# Minibinder mutations against a putative anti-sigma factor kinase

A phenylalanine in a loop marks this site, next to helices that mix hydrophobic side chains with glutamates and asparagines. The target is a putative anti-sigma regulatory factor, a serine/threonine protein kinase from Paracoccaceae, possibly represented by a single domain. All structures and binding outcomes here are computed, not measured.

Target sequence: MPCDRGLSSRITLPSAPLAVREALASLVGSPVIRSLPQEDRLNAEILLAEVLNNCVEHAYGDGKGEIEVSLALRRGRLACEIVDRGRPMAGRTLPPRRDLRAGAAPPLAEGGFGWPIIRALARDLAYRNENGVNRLTFRLGPAEAECCP

Starting 78-residue binder: EAARRRVSLDFRGARYNLEDIEEMSEEDLQELAQKLLDAFFARRSDLSEEARERARKLLERFDRGDLRRFIRAFLRAR

A model of the two together, with the target as the first chain:
């Protein structure tokens, strides 16, 4: 199993939409993501795009700042960490999956279009804000053991 | 009391709000969710076409409750 190779990659990008596009191309082309099955590579692209765009919109708004992305392959699964020093996520807690139900009050800044997709693709999603540093960690979940070939 | 703000969208020539989603069939929810996903991606340049197609397929596996949650999140995000 190639899942034990210990591959990792790390990039830093400015908080801007064009930078997200460039970072995604770099991350998708990295050895970590290229080592994944095709559907997992596409799922990773989607997941990272939604997370990074949330960081750009939420953490810094129209302001400037940097976002650090760390990827690792651990036992065949992609693990990710996203770090920024922008504004904390609303409430300083990860929105629970239940907060997306009818009548729930999802965080307005965090309740955007991407969170249902993020929750569908990610496992072990965790958010911490300590000393002005936001850390979001997650793994690419087993979307399906097999998808259509 | 009827002065609440409403979030609405047009679908098949009819305007829908958050309350109307509860009554939609699963087939209509799926079609609406796919149209919203396409509109969301149309304004972006960061995802490959292959990833967009993958996201459409992911959405196809959403059940009724997940489709409603997806649509509500879109409406609340504008």
């Amino acid at each position: 199993m190639p899942c034990d190779r210990g591959l990792s990659s790390r990039i830093t990008l400015p908080s801007a939409p064009l930078a997200v596009r460039e970072a995604l191309a770099s991350l998708v082309g990295s050895p970590v993501i290229r080592s994944l099955p095709q559907e997992d590579r596409l799922n990773a692209e989607i997941l990272l795009a939604e997370v990074l765009n949330n960081c750009v919109e939420h953490a810094y708004g129209d302001g400037k700042g940097e976002i650090e992305v760390s990827l690792a392959l651990r036992r065949g699964r992609l693990a990710c960490e996203i770090v920024d020093r922008g504004r904390p996520m609303a409430g300083r807690t990860l929105p629970p999956r239940r907060d997306l139900r009818a009548g729930a009050a999802p965080p307005l800044a965090e309740g955007g279009f991407g969170w249902p997709i993020i929750r569908a693709l990610a496992r072990d999603l965790a958010y911490r804000n300590e000393n002005g540093v936001n850390r979001l960690t997650f793994r690419l979940g087993p979307a399906e053991a097999e998808c259509c070939p | 009391e009827a002065a609440r703000r409403r979030v609405s969208l047009d679908f098949r020539g009819a305007r829908y709000n958050l309350e109307d989603i509860e009554e939609m069939s699963e087939e209509d929810l799926q079609e609406l969710a796919q149209k919203l996903l396409d509109a969301f991606f149309a304004r972006r340049s960061d995802l490959s076409e292959e990833a967009r197609e993958r996201a459409r397929k992911l959405l196809e596996r959403f059940d009724r409750g997940d489709l409603r949650r997806f649509i509500r999140a879109f409406l609340r995000a504008r």

That phenylalanine, target Phe113, initially meets binder Leu37, Phe40, Phe70 and Phe74. The binder's loop at positions 44–48 and its third helix lie against the target's helices. Every mutation is in the binder, and each trial builds on the running best, initially this design.

## Trial 1: p.Leu47Phe, p.Ala55Glu, p.Lys57Arg, p.Phe62Leu

Scoring these four mutations suggests far poorer binding. Beforehand, binder Leu47 rests against target Glu45 and Ala49, and binder Phe62 against target Ala120; binder Ala55 only grazes target Ile46, and binder Lys57 has no lasting partner. The variant cannot be placed reliably, so the cause stays unresolved.

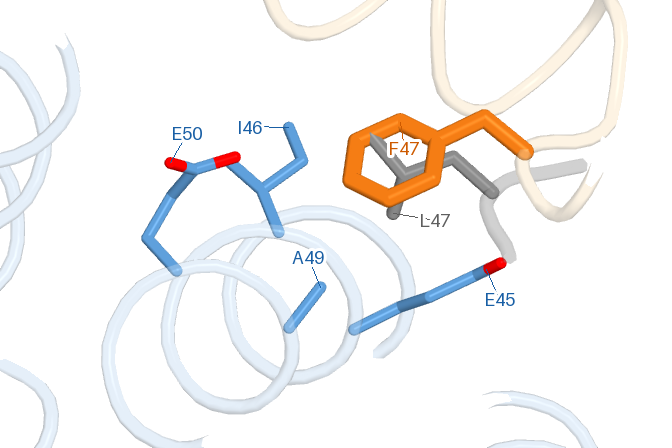
p.Leu47Phe overlaid on the earlier pose near target Glu45 and Ala49, with the old side chain gray, the new one orange and target residues blue. The close-ups each come from a single predicted structure, whose polar contacts are dashed; the text goes by what most predictions agree on, which may be fewer bonds.

## Trial 2: p.Arg69Phe

According to the structural model, p.Arg69Phe leaves binding essentially unaffected. In the binder's fourth helix, the arginine just brushes target Pro116, while the ring lies against target Arg98 and Pro116. The added contact brings no evident benefit, and the mutation is dropped.

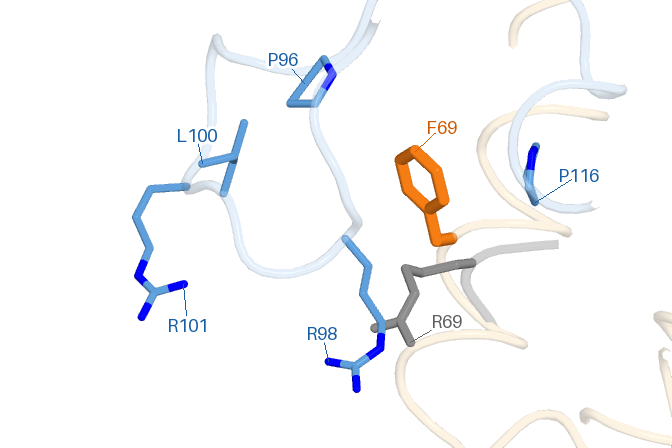
p.Arg69Phe with target Arg98 and Pro116.

## Trial 3: p.Arg54Gln, p.Phe74Tyr

If you make p.Arg54Gln and p.Phe74Tyr, predicted binding goes up, and both are carried forward. In the third helix, binder Gln54 replaces the salt bridge to target Glu39 with a hydrogen bond, keeping the hydrogen bond to target Asn43 and packing against target Leu42 and Ile46. Binder Tyr74 still meets target Phe113. A shorter, neutral amide may suit this partly greasy spot, but neither mutation is tested alone.

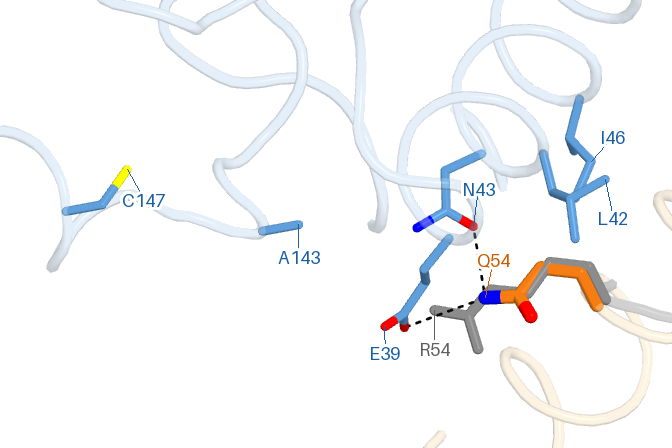
p.Arg54Gln with target Glu39, Leu42, Asn43 and Ile46.

## Trial 4: p.Leu58Trp

Against the running best, p.Leu58Trp is predicted to be much weaker. The third-helix leucine touches target Ala120 and Leu121; tryptophan retains only Ala120. Binder Gln54 also stops packing against target Asn43, and binder Phe62 leaves target Ala120. The indole is probably too bulky and disturbs its neighbours.

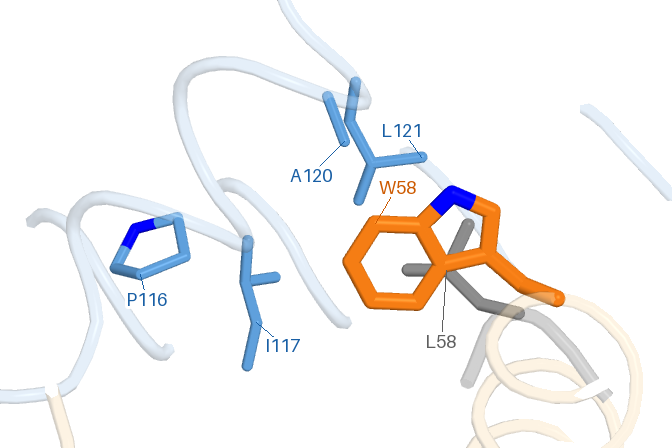
p.Leu58Trp with target Ile117, Ala120 and Leu121.

## Trial 5: p.Phe40Met, p.Leu47Gly, p.Ala51Ser, p.Leu58Tyr

If these four mutations are applied, binding is expected to fall sharply. They alter binder side chains covering target Phe113 (position 40), Glu45 (47 and 51), Ala49 (47), and Ala120 and Leu121 (58). No dependable complex emerges. Another ring at 58 is suspect, as is deleting the side chain at 47.

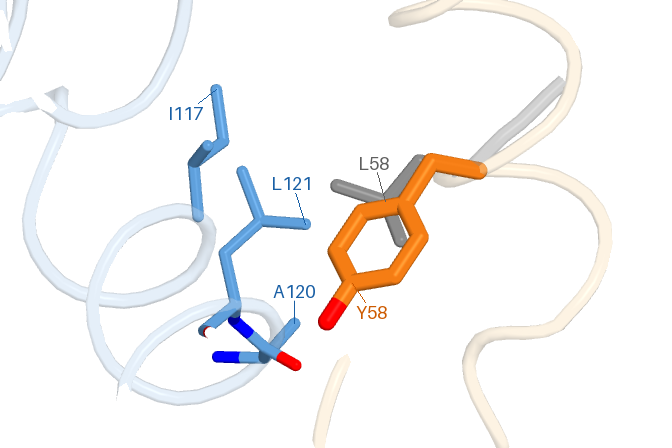
p.Leu58Tyr overlaid on the earlier pose, with target Ile117, Ala120 and Leu121.

## Trial 6: p.Asp46Ile, p.Glu50Arg, p.Gln54Ser, p.Phe70Lys

With these four mutations, the binder is predicted to be far looser than the running best, and its placement is uncertain. Isoleucine cannot supply binder Asp46's side-chain hydrogen bonding at target Asn53, and serine may not span target Glu39 and Asn43. Charged lysine replaces a ring against target Phe113, Pro116 and Ile117, while binder position 50 reverses charge beside target Leu42. Any could contribute.

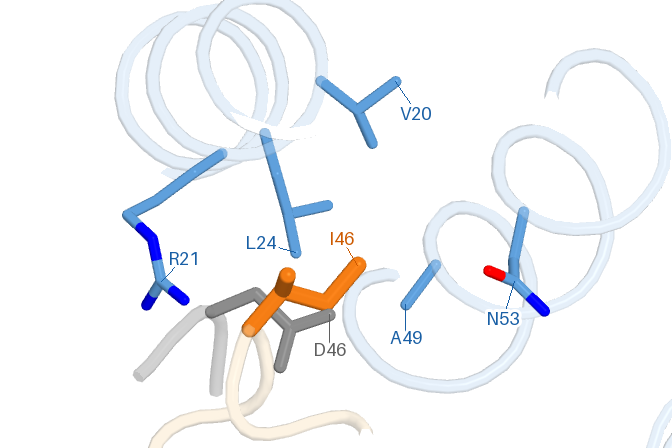
p.Asp46Ile with target Arg21, Leu24 and Asn53.

## Trial 7: p.Phe40Pro

Scoring p.Phe40Pro suggests poorer binding. This second-helix position loses target Phe113, and the binder shifts. Binder Leu47 and Phe62 pick up target Ile46 and Ile117 respectively, but contacts with target Ala49, Glu39 and Pro116 are lost. Proline lacks a backbone NH and may distort the helix.

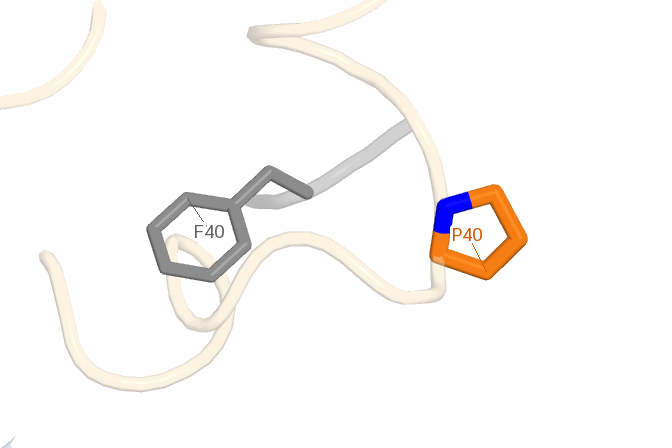
p.Phe40Pro with the old binder overlaid on the new pose, and no target residue near enough to draw.

## Trial 8: p.Ala55Tyr

According to the structural model, p.Ala55Tyr increases binding, and it joins the running best. Alanine hardly reaches target Ile46, whereas tyrosine extends from the third helix to both target Ile46 and Ile117. Binder Leu47 and Leu58 also gain those two residues, respectively. The ring probably fills a hydrophobic gap between two target helices.

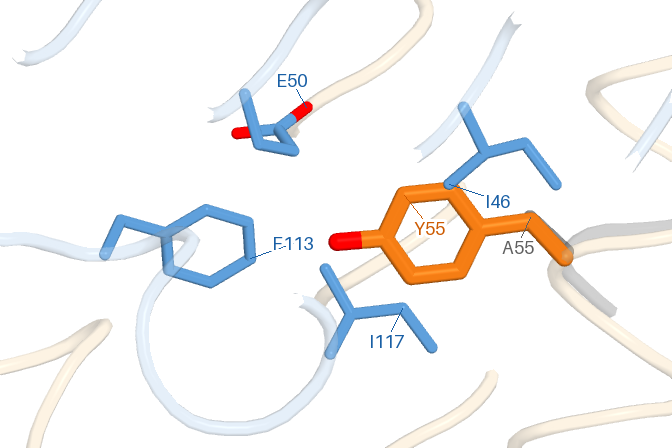
p.Ala55Tyr with target Ile46, Glu50, Phe113 and Ile117.

## Trial 9: p.Ala51Lys, p.Leu58Val

If you make p.Ala51Lys and p.Leu58Val, predicted binding drops steeply. Binder Ala51 previously sits against target Glu45, and binder Leu58 against target Ile117 and Leu121. Lysine could in principle pair with the glutamate, but may not fit. Without a credible pose, this trial cannot separate the mutations.

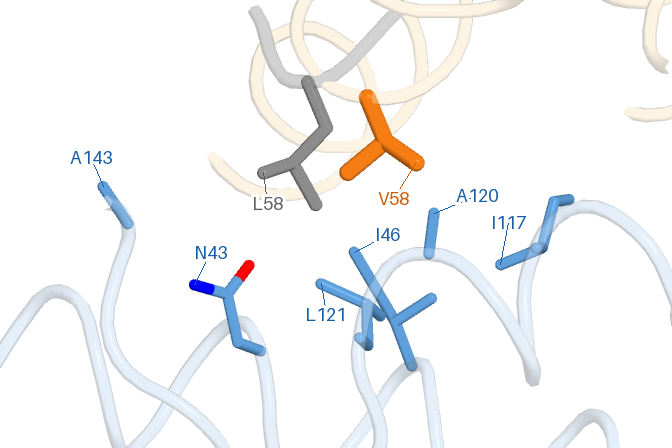
p.Leu58Val with target Ile46, Ile117 and Leu121.

## Trial 10: p.Ala3Arg, p.Phe40Val, p.Leu58Val, p.Asp66Gln

Against the running best, this combination is predicted to be stronger, and all four mutations are kept. Binder Val40 retains target Phe113 but releases target Glu50, which now hydrogen-bonds to binder Tyr55. Binder Val58 keeps target Ile117 and Leu121, binder Gln66 only skims the target, and binder Arg3 makes no sustained contact. Binder Ser45 gains a hydrogen bond to target Arg21, while binder Asp46 and Leu47 each lose a packing contact.

The smaller residue at 40 may make room for the tyrosine's hydrogen bond, though no mutation is isolated. Valine's acceptance at 58 makes Lys51 the likelier problem in trial 9.

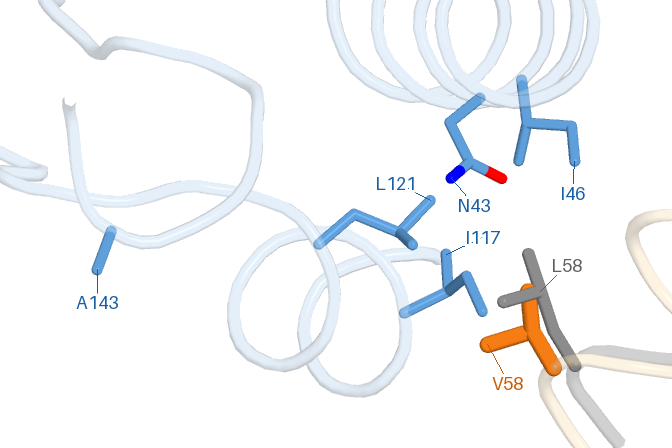
p.Leu58Val with target Asn43, Ile117 and Leu121.

## Trial 11: p.Arg69Glu

If p.Arg69Glu is applied, binding is expected to stay flat. Glutamate trades glancing contacts for packing against target Leu108 and Pro116, while binder Ser45 loses its hydrogen bond to target Arg21. Tolerance of either charge suggests a peripheral position. The running best stands.

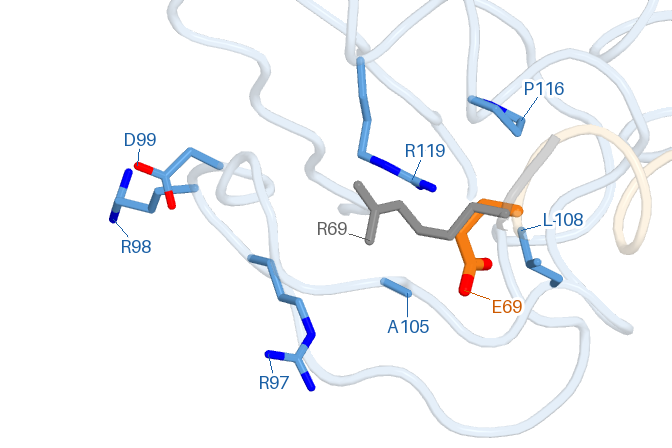
p.Arg69Glu with target Arg98, Leu108 and Pro116.

## Trial 12: p.Ala39Leu

With p.Ala39Leu, the binder is modelled as on par with the running best. Neither side chain at this second-helix position consistently touches the target, so the extra bulk presumably has nothing to cover. It is not retained.

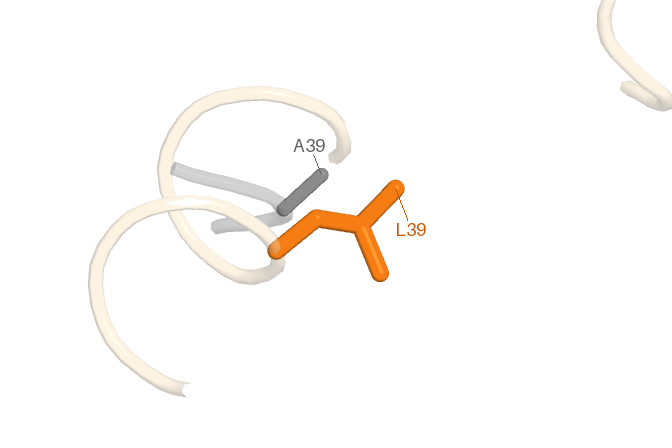
p.Ala39Leu, with no target residue near enough to draw.

## Trial 13: p.Arg69Glu, p.Ala73Asp

Scoring p.Arg69Glu with p.Ala73Asp suggests unchanged binding, and neither is kept. Binder Glu69 forms a salt bridge with target Arg119, and binder Asp73 preserves alanine's contacts with target Phe113 and Pro116. Binder Arg44 also gains target Asn53. The salt bridge may be too exposed to add much.

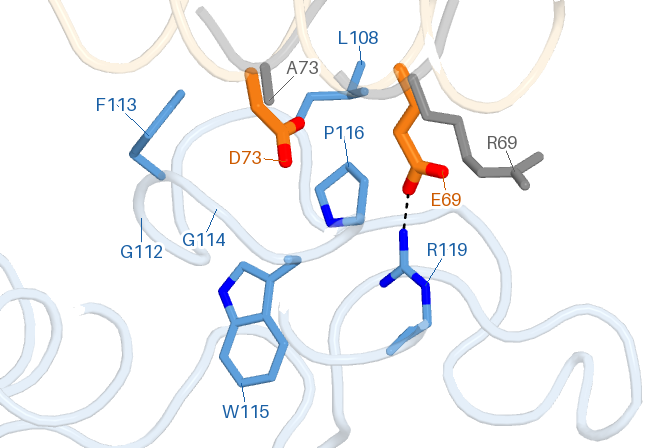
p.Ala73Asp and p.Arg69Glu with target Phe113, Pro116 and Arg119.

## Trial 14: p.Glu50Ala

According to the structural model, p.Glu50Ala makes no appreciable difference to binding. Alanine in the third helix still touches target Leu42, suggesting that this contact does not need the carboxylate. The running best keeps its glutamate.

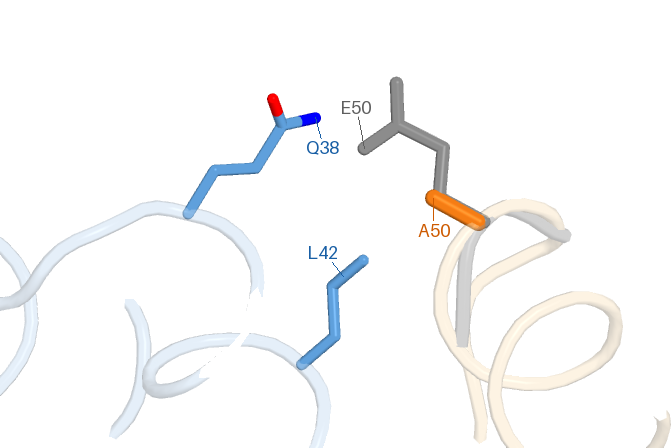
p.Glu50Ala with target Gln38 and Leu42.

## Trial 15: p.Arg69Glu, p.Arg76Leu

If you make p.Arg69Glu and p.Arg76Leu, predicted binding stays put. The salt bridge to target Arg119 recurs, while binder position 76 loses its faint contacts with target Ala105 and Ala109. New contacts at target Arg21 and Phe113 bring no net gain. Both mutated positions appear marginal, and neither change is kept.

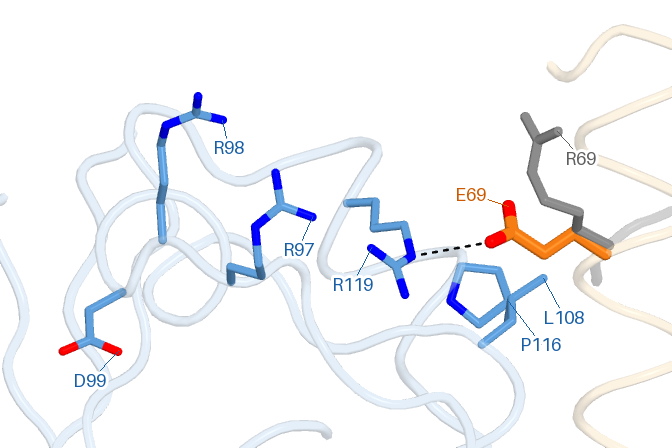
p.Arg69Glu with target Pro116 and Arg119.

## Trial 16: p.Arg44Tyr, p.Phe70His

Against the running best, p.Arg44Tyr with p.Phe70His is predicted to be weaker. Binder Tyr44 gives up the salt bridge to target Glu50 and leans on target Asn53. Binder Asp46 exchanges its hydrogen bond to that asparagine for a salt bridge with target Arg21. Binder His70 keeps target Phe113 and Pro116 and adds Ile117, but is more polar than phenylalanine. Either the rearranged loop contacts or that polarity could be responsible.

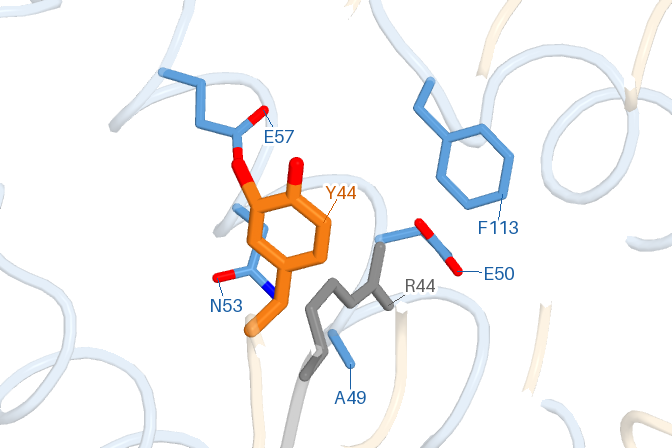
p.Arg44Tyr with target Glu50, Asn53 and Phe113.

## Trial 17: p.Arg44Glu, p.Glu50Gln, p.Ala51Tyr, p.Arg69Leu

If these four mutations are applied, binding is expected to go down markedly, and no trustworthy pose results. Binder Glu44 could repel target Glu50, its former salt-bridge partner, and binder Tyr51 could crowd target Glu45. Binder positions 50 and 69 have tolerated other substitutions, making them less likely causes.

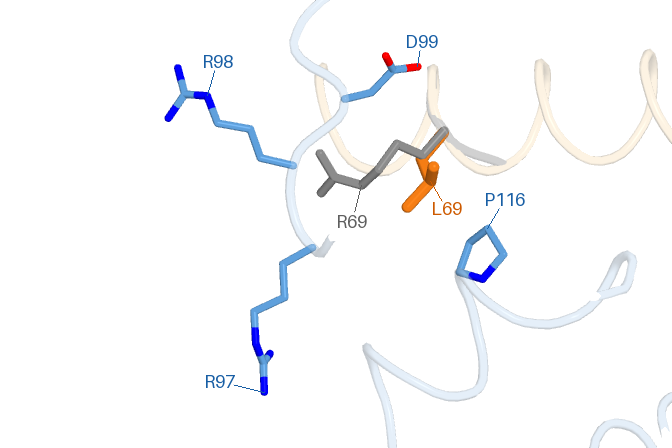
p.Arg69Leu overlaid on the earlier pose, with target Arg98, Asp99 and Pro116.

## Trial 18: p.Val58Phe

With p.Val58Phe, the binder is predicted to be far looser than the running best. Valine fits against target Ile117 and Leu121, whereas the phenylalanine variant has no convincing placement. Together with the tryptophan result, this suggests too little room for a ring.

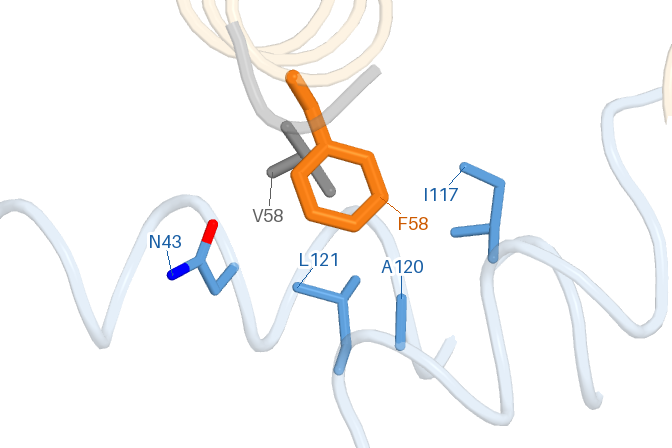
p.Val58Phe with target Ile117, Ala120 and Leu121.

## The resulting design

The overall best comes from trial 10 and carries p.Ala3Arg, p.Phe40Val, p.Arg54Gln, p.Ala55Tyr, p.Leu58Val, p.Asp66Gln and p.Phe74Tyr. It is predicted to bind far better than the starting design, with a confidently modelled interface.

Final sequence: EARRRRVSLDFRGARYNLEDIEEMSEEDLQELAQKLLDAVFARRSDLSEEAREQYRKVLERFDRGQLRRFIRAYLRAR

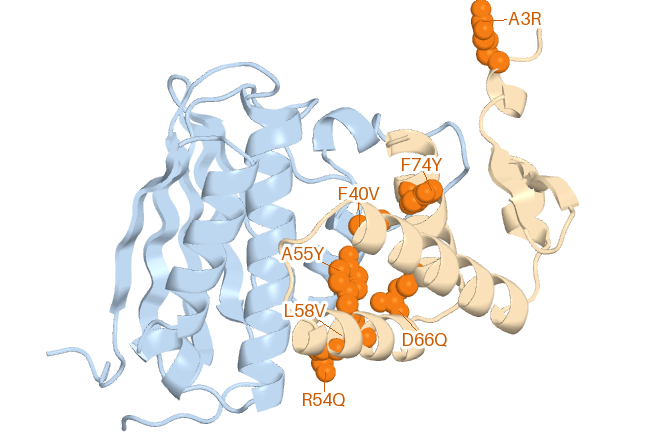
The final complex, with the target pale blue, the binder pale orange and changed side chains as orange spheres.

## What this target wants

The predictions favor hydrophobic cover matched to the available space. Tyrosine at binder position 55, the only gain traced to one mutation, bridges target Ile46 and Ile117, and later hydrogen-bonds to target Glu50. Position 58 suits valine or leucine against target Ile117 and Leu121, with binder Phe62 alongside on target Ala120. Binder Val40, Phe70, Ala73 and Tyr74 surround target Phe113.

The favored design also holds a polar network: binder Gln54 with target Glu39 and Asn43, and binder Arg44, Ser45, Asp46 and Ser48 with target Glu50, Arg21, Asn53 and Glu45, respectively. Binder Leu47 and Ala51 lie against target Glu45.

The predictions argue against aromatic rings at binder position 58 and proline at 40. Replacing binder Arg44, Leu47, Ala51 or Phe70 looks risky, although that evidence comes only from combined mutations. The substitutions tried at binder positions 39, 50, 69, 73 and 76 bring no predicted gain.